Designing an antibody against a PARP-type domain

How does an antibody grip a surface that mixes oily side chains, strand backbone and charges of both signs? Each asks for a different partner, all within a small space. That is the problem posed by this PARP-type domain-containing protein from a Candidatus Rokubacteria bacterium.

Target sequence: MDADVVRLLIRRLQDGRLPHGRIGEVWFQAGTGQRCDCCGDVITPNHTKISGVSVDEWAAIQFHADCFRIWEVERLVPVPT

Starting antibody Fv: VH: QVQLVQSGAEVKKPGSSVKVSCKASGGSVYDYSTSWVRQAPGQGLEWMGWIFEFLRLRNYAQKFQGRVIITADESSNTAYMELNSLKSEDTAVYYCAKGSQKNDDENIFSLGGPNAIWGQGTMVTVSS VL: DIVLTQTPLSLPVSLGDQASISCRSSQSLLRSRGNTYLHWYLQKPGQSPKLLIYKASNRASGVPDRFSGSGSGTDFTLKISRVEAEDLGVYFCSQSTDYDPSTFGAGTKLELK

The two are predicted to dock like this:
Amino acid sequence: MDADVVRLLIRRLQDGRLPHGRIGEVWFQAGTGQRCDCCGDVITPNHTKISGVSVDEWAAIQFHADCFRIWEVERLVPVPT
Amino acid sequence: QVQLVQSGAEVKKPGSSVKVSCKASGGSVYDYSTSWVRQAPGQGLEWMGWIFEFLRLRNYAQKFQGRVIITADESSNTAYMELNSLKSEDTAVYYCAKGSQKNDDENIFSLGGPNAIWGQGTMVTVSS
Amino acid sequence: DIVLTQTPLSLPVSLGDQASISCRSSQSLLRSRGNTYLHWYLQKPGQSPKLLIYKASNRASGVPDRFSGSGSGTDFTLKISRVEAEDLGVYFCSQSTDYDPSTFGAGTKLELK
Repeated sequence: MDADVVRLLIRRLQDGRLPHGRIGEVWFQAGTGQRCDCCGDVITPNHTKISGVSVDEWAAIQFHADCFRIWEVERLVPVPT
Repeated sequence: QVQLVQSGAEVKKPGSSVKVSCKASGGSVYDYSTSWVRQAPGQGLEWMGWIFEFLRLRNYAQKFQGRVIITADESSNTAYMELNSLKSEDTAVYYCAKGSQKNDDENIFSLGGPNAIWGQGTMVTVSS
Repeated sequence: DIVLTQTPLSLPVSLGDQASISCRSSQSLLRSRGNTYLHWYLQKPGQSPKLLIYKASNRASGVPDRFSGSGSGTDFTLKISRVEAEDLGVYFCSQSTDYDPSTFGAGTKLELK
């Protein structure tokens, strides 16, 4: 697990660029060249893209599979005030 | 195409445990979701829980929390459902079912997509 | 949990009849891509469930075109245009939409009069 990716993910949770709630419909496919909403890197065709719609904000989001696994754990951690 | 073959029928005493296997051919058990669904004699279908190792997700129906353990073993390409502390009402046919597969552009939770496949079922009888 | 209510629970038919089975969901099954994660299965005695229709209206591979599914949101219908002997059994609707548990209707037994 890349510590820089985890730090960026936590920052994006804290500043509201990633949802804390469930994403709605969730599907996966080979990468299509879009950027990961977690790490900012391009999701290339040799990687799996996890796609969904934020329930809270109904915004489209896209992750690398590894980033999705980290997000699934970290989204439940309370945000410091 | 994936095929699912389940372990044979079992007769168990109350208070014991059962572990049903679901062996896959034609794909990796880590790359698709596996659900466990049971059907008591003359009854409808009851979802027990689900595992998807590629995503490190698993979830259990509230009714079975604490009694059910669902696992997958990549080396044997087999999913397992273990039900502990058996009671007579646990007498049922237990099915494994393959759902969404990695990169299939389907809802990751779906049991009924174009790639859905069910095992043949395993009868578990709990009697004294 | 999402509740699925099937009607009728028993449907007596003659071979060659049309048959129509309803499934109603306690909440909308429509999702953001326009998919509706309502599925239909047939279970024959002593067999596992066999997928007939997925995502409301799509026939599974090998399913004859006399089977059709329709509906959206909360109200869904399975139709069989001409019932054959091999179609007899119990039909279940199911949903597998999100993190919430997959659920099943109680079933409709299609049987000869």

H: and L: mark the antibody's heavy and light chains, numbered sequentially; unprefixed residues are the target's. Every structure and verdict here comes from computation, with no assay behind it. Each design is compared with the incumbent, the best one so far.

The first design makes H:Q101V, in CDR-H3, where the glutamine grazes Phe28. In silico, it looks like a wash. Valine grazes the same ring, suggesting that neither side chain contributes much, and the starting design stays.

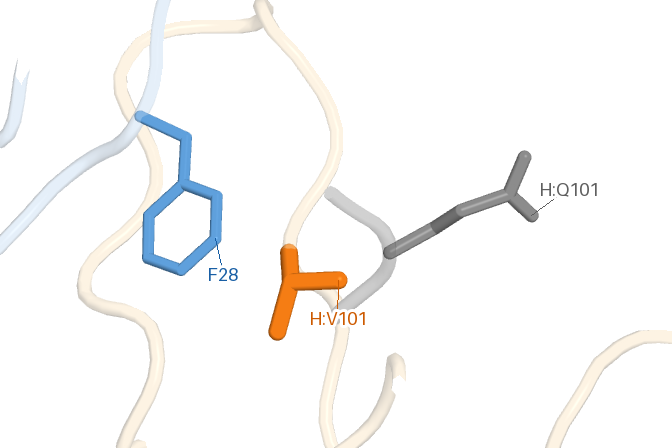
H:Q101V beside Phe28, with the old side chain gray, the new one orange and the target blue. The close-ups each come from a single predicted structure, whose polar contacts are dashed; the description keeps to bonds found in a majority of the models.

H:F52W enlarges a CDR-H2 ring that rests against Phe28. With it in place, the incumbent is predicted to be the better binder. The model cannot place the variant reliably; perhaps the larger indole does not fit.

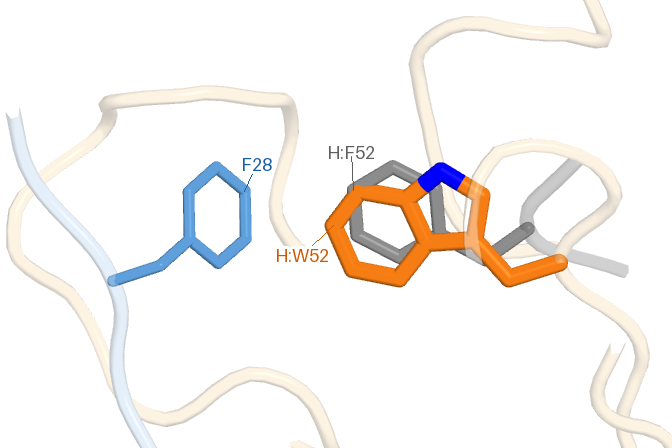
H:F52W near Phe28.

Next come H:E106D, H:S110N, H:G112N and L:Y99R. H:Glu106 brushes Val26, Trp27 and Phe28, H:Ser110 and H:Gly112 have no lasting contact, and L:Tyr99 touches Arg22 and hydrogen-bonds to Glu72. Versus the incumbent, this design is predicted to bind better, and it takes over. L:Arg99 forms a salt bridge with Glu72, despite nearby Arg75, while the heavy-chain replacements make little contact. The charge pair may help, but no mutation is tested alone.

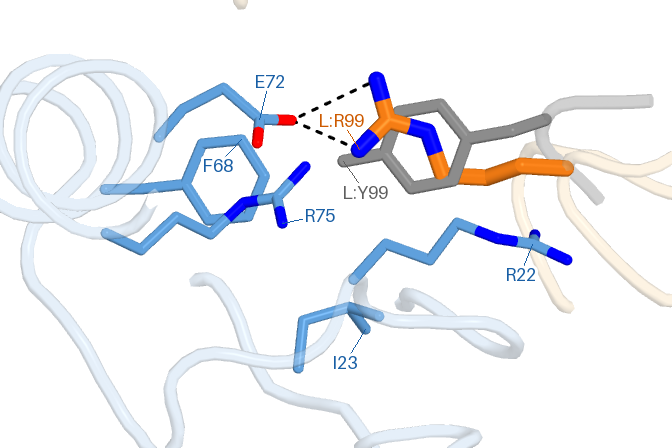
L:Y99R among Arg22, Ile23, Phe68, Glu72 and Arg75.

H:L55W replaces the CDR-H2 leucine nestled against Ile50 and Phe68. Computationally, it looks like a major downgrade. No dependable pose emerges, plausibly because this hydrophobic spot lacks room for tryptophan.

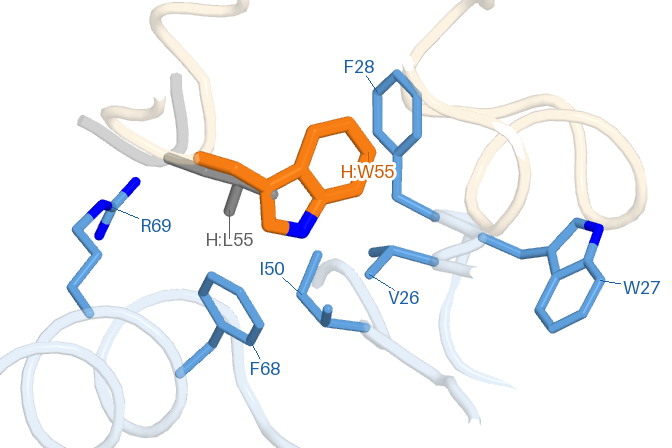
H:L55W laid onto the earlier pose, with Val26, Trp27, Phe28, Ile50, Phe68 and Arg69.

Another design combines H:F52I, H:D106F, H:N107I and H:F109L. H:Phe52 meets Phe28, H:Asp106 skims Val26 and Trp27, H:Asn107 touches Glu25 and Trp27 and bonds to Val26's backbone, and H:Phe109 covers Gly24 and Val26. If these go in, the incumbent is expected to win by a wide margin. The complex becomes uncertain, so contacts cannot identify a culprit.

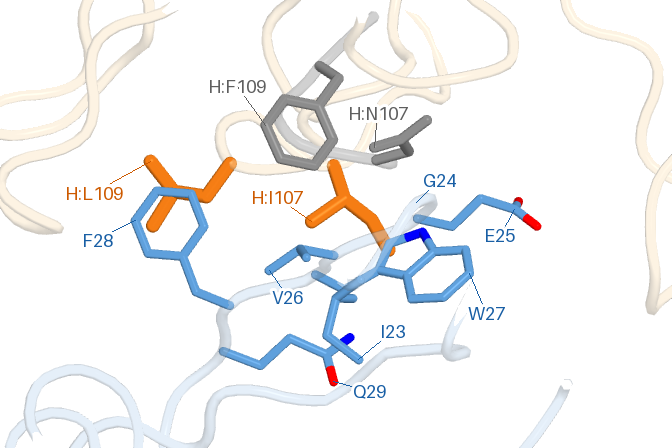
H:N107I and H:F109L laid onto the earlier pose, along target residues Ile23 to Gln29.

L:Y37L changes a CDR-L1 tyrosine that lies against Glu25 and hydrogen-bonds to it. Predicted binding is far worse than the incumbent's. Leucine makes no lasting contact, probably because it is shorter and offers the carboxylate no donor.

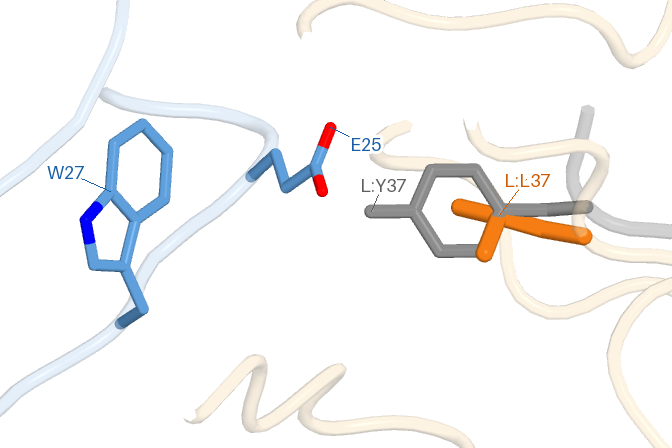
L:Y37L with Glu25 and Trp27.

L:S32E, L:N35R, L:Y37H and L:T97I arrive together. L:Ser32 and L:Tyr37 hydrogen-bond to Glu25, while L:Asn35 brushes Glu25 and Trp27, and L:Thr97 brushes Gly24 and Glu25. The modelled result is a downgrade. L:His37 preserves its hydrogen bond, but L:Glu32 loses serine's bonds and brings negative charge near Glu25, one possible cause. L:Arg35 remains peripheral and L:Ile97 loses touch.

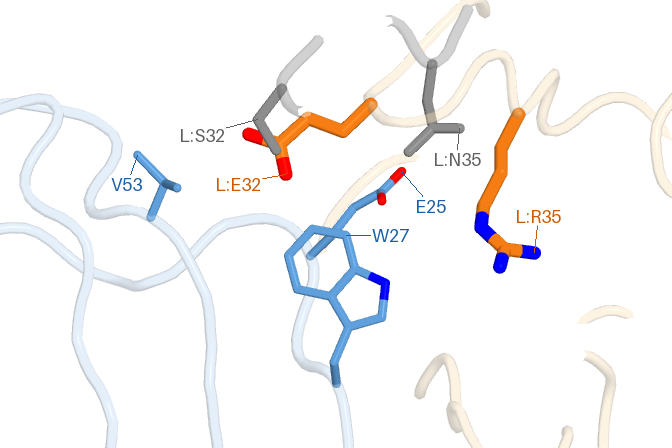
L:S32E and L:N35R with Glu25, Trp27 and Val53.

The next set is H:F54P, H:Q101M, H:N107S and L:D100Y. H:Phe54 contacts Phe28, Thr48 and Ala65, with a backbone bond to Arg69. H:Gln101 grazes Phe28, H:Asn107 lies along Glu25 to Trp27, and L:Asp100 pairs with Arg22. Against this variant, the incumbent should be much the better binder, the model says. The pose is unresolved; losing an aromatic ring or a salt bridge could each be costly.

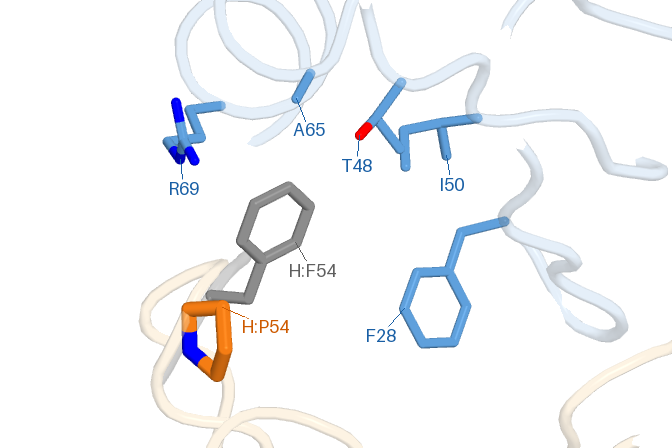
H:F54P laid onto the earlier pose, with Phe28, Thr48, Ile50, Ala65 and Arg69.

H:N107G removes the side chain that touches Glu25 and Trp27 and bonds to Val26's backbone. It is predicted to bind better and becomes the incumbent. Glycine only skims Phe28 and Gln29, but the loop shifts: H:Phe109 now pairs backbone to backbone with Phe28, replacing H:Asn103, and H:Ile108 reaches Trp27 and Gln29. Glycine's flexibility probably permits this new alignment along the strand.

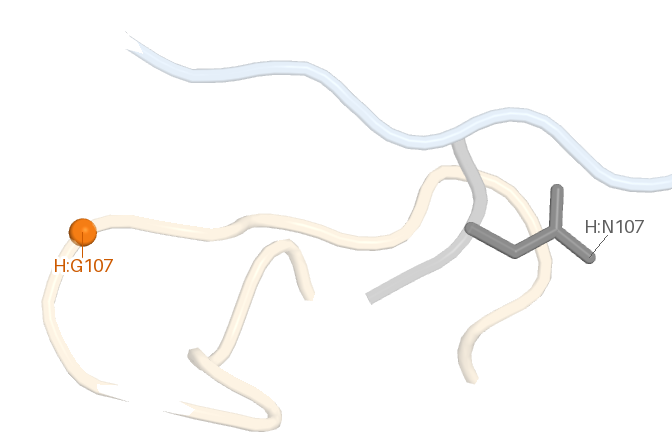
H:N107G, with the old binder laid onto the new pose and no target residue close enough to draw.

H:I108S then shrinks the neighbor resting on Trp27 and Gln29. In silico, this looks like an upgrade, and it is kept. Serine retains only the Gln29 contact, while H:Asp106 gains a backbone hydrogen bond to Gln29. A small polar residue may let the turn settle closer.

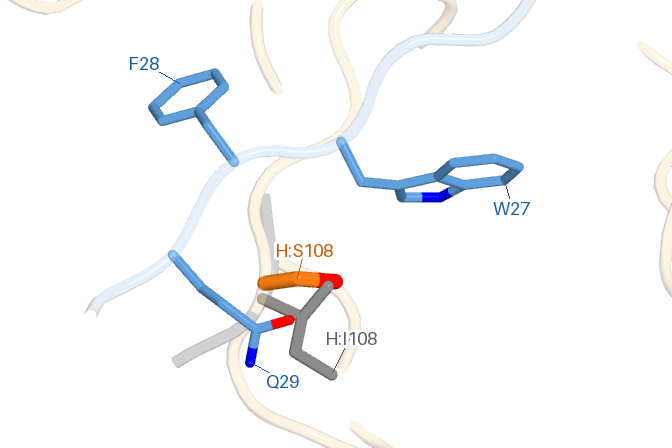
H:I108S with Trp27, Phe28 and Gln29.

H:N110F swaps out an asparagine that now touches Trp27 and bonds to Val26's backbone. If it goes ahead, the incumbent is predicted to stay the better binder. Phenylalanine still meets Trp27, but the Val26 bond disappears, as does the one between H:Asp106 and Gln29. The amide seems more useful than extra hydrophobic surface.

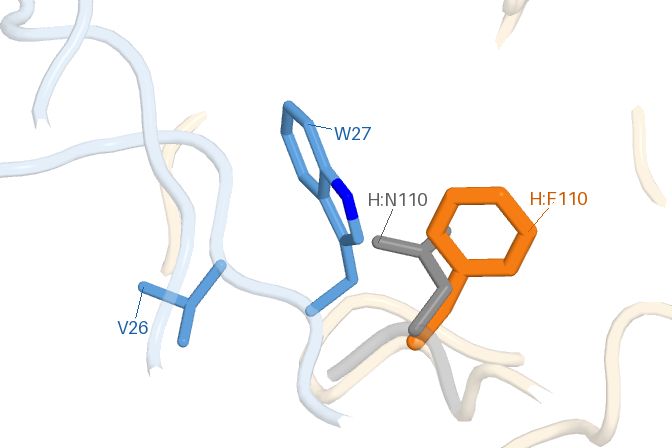
H:N110F with Val26 and Trp27.

H:F54Q, L:R31G, L:S32H and L:R99L span both chains. H:Phe54 contacts Thr48, Ala65 and Arg69, L:Arg31 lies against Glu25 and Trp58, L:Ser32 bonds to Glu25, and L:Arg99 holds Glu72 and Ile23's backbone. Computed binding is far worse. H:Gln54 and L:Leu99 disengage, L:Gly31 hardly reaches Glu25, and L:His32 keeps only the backbone bond to it, while meeting Val53 and Trp58. The losses may well add up.

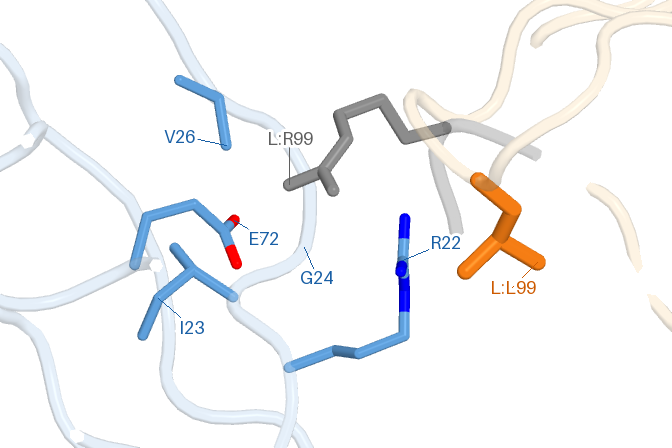
L:R99L with Arg22, Ile23, Gly24, Val26 and Glu72.

H:L111E alters a leucine that sits against Val26 and pairs with its backbone. The prediction is a steep downgrade. Both contacts survive, so the likely cost is a charge pressed against a nonpolar side chain.

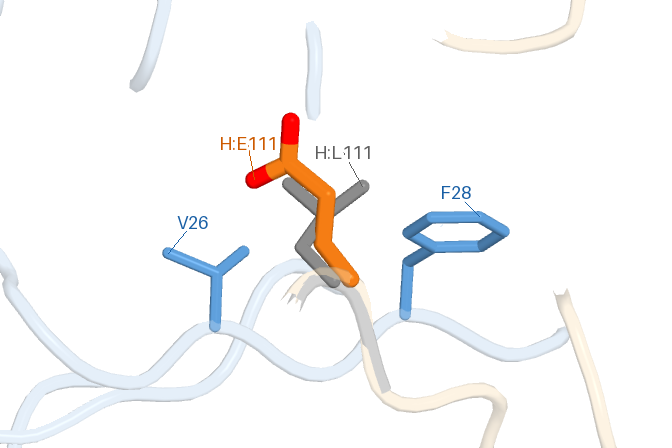
H:L111E with Val26 and Phe28.

Now consider H:F109M, H:L111F, L:S32Y and L:D98E. H:Phe109 and H:Leu111 pair with Phe28 and Val26, L:Ser32 bonds to Glu25, and L:Asp98 touches Val55 and bonds through its backbone to Arg22. Here the incumbent is expected to be far the better binder. The strand pairing persists and L:Glu98 gains a salt bridge to Arg22, but L:Tyr32 loses serine's side-chain bond. The contacts do not readily explain so large a drop.

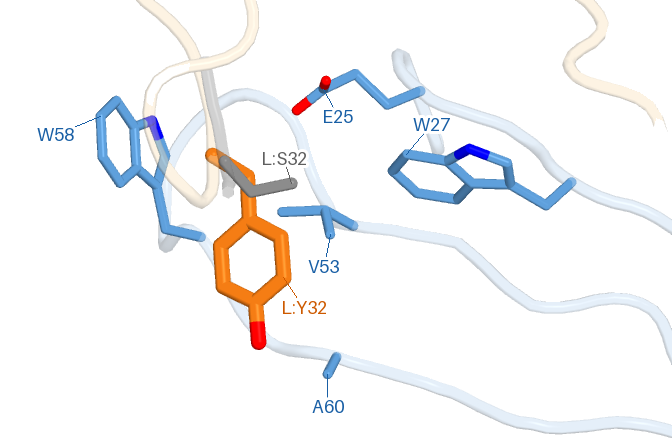
L:S32Y with Glu25, Trp27, Val53, Trp58 and Ala60.

H:F109I, H:N112M, L:R33F and L:D98Q are tested as a group. H:Phe109 lies against Phe28, H:Asn112 now bonds to the backbone of Gly24 and Val26, L:Arg33 rests on Trp27, and L:Asp98 meets Arg22 and Val55. Versus the incumbent, modelled binding is much worse. H:Ile109 and L:Phe33 keep their contacts, but L:Gln98 leaves Val55, and both H:Met112 and H:Asn110 lose their bonds to the strand. That thinner polar network is a plausible contributor.

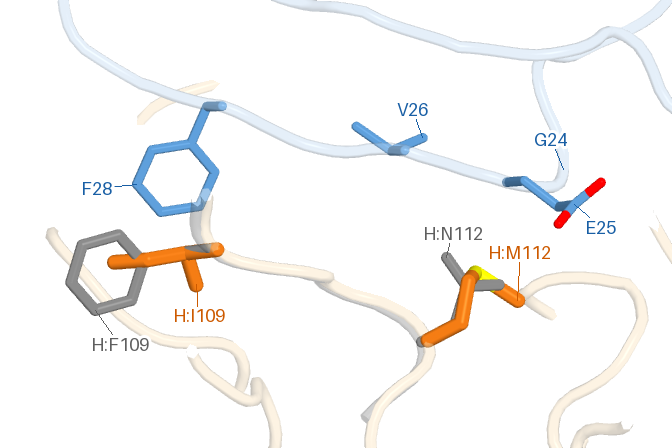
H:F109I and H:N112M with Gly24, Glu25, Val26 and Phe28.

L:D98E on its own lengthens the CDR-L3 aspartate beside Arg22 and Val55. In silico, it looks like a downgrade. Glutamate trades the backbone bond to Arg22 for a salt bridge, and H:Leu55 slips off Ala65. The extra length may disturb the fit more than the charge pair repays.

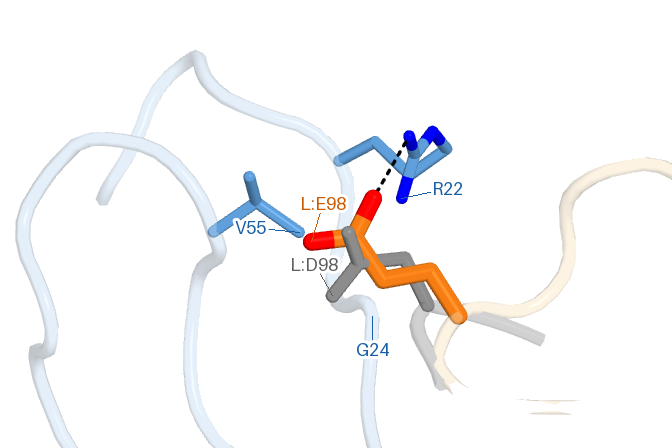
L:D98E with Arg22, Gly24 and Val55.

The best design overall carries H:E106D, H:N107G, H:I108S, H:S110N, H:G112N and L:Y99R. It is predicted to bind far better than the start, with moderate confidence in its interface.

Final sequence: VH: QVQLVQSGAEVKKPGSSVKVSCKASGGSVYDYSTSWVRQAPGQGLEWMGWIFEFLRLRNYAQKFQGRVIITADESSNTAYMELNSLKSEDTAVYYCAKGSQKNDDDGSFNLNGPNAIWGQGTMVTVSS VL: DIVLTQTPLSLPVSLGDQASISCRSSQSLLRSRGNTYLHWYLQKPGQSPKLLIYKASNRASGVPDRFSGSGSGTDFTLKISRVEAEDLGVYFCSQSTDRDPSTFGAGTKLELK

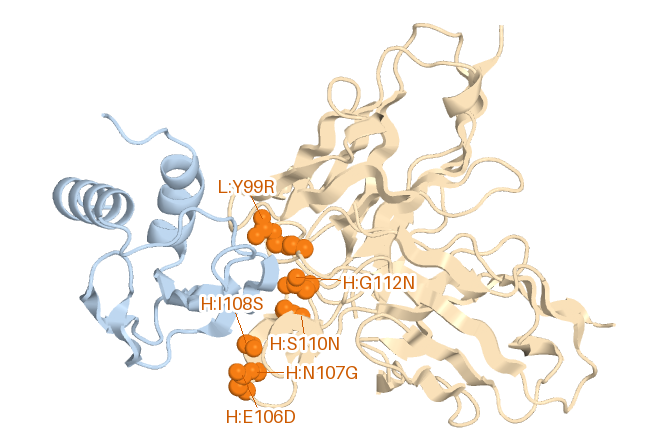
The final complex, with the target pale blue, the binder pale orange and the changed side chains as orange spheres.

The predictions favor a CDR-H3 that runs along the target's strand from Gly24 to Gln29. Flexible H:Gly107 and small H:Ser108 lead into it, hydrophobic H:Phe109 and H:Leu111 pair with Phe28 and Val26, and the amides of H:Asn110 and H:Asn112 bond to its backbone. In CDR-H2, they favor keeping H:Phe52, H:Phe54 and H:Leu55 over the patch around Phe28, Ile50, Ala65 and Phe68.

The light chain supplies much of the polar recognition: donors at L:Ser32 and L:Tyr37 for Glu25, a positive L:Arg99 for Glu72, and short acids at L:Asp98 and L:Asp100 beside Arg22. The evidence is weaker for positions changed only in groups. The models disfavor tryptophan at H:52 or H:55, a negative charge at H:111, a longer acid at L:98, and nonpolar replacements for the donors at H:110 and L:37.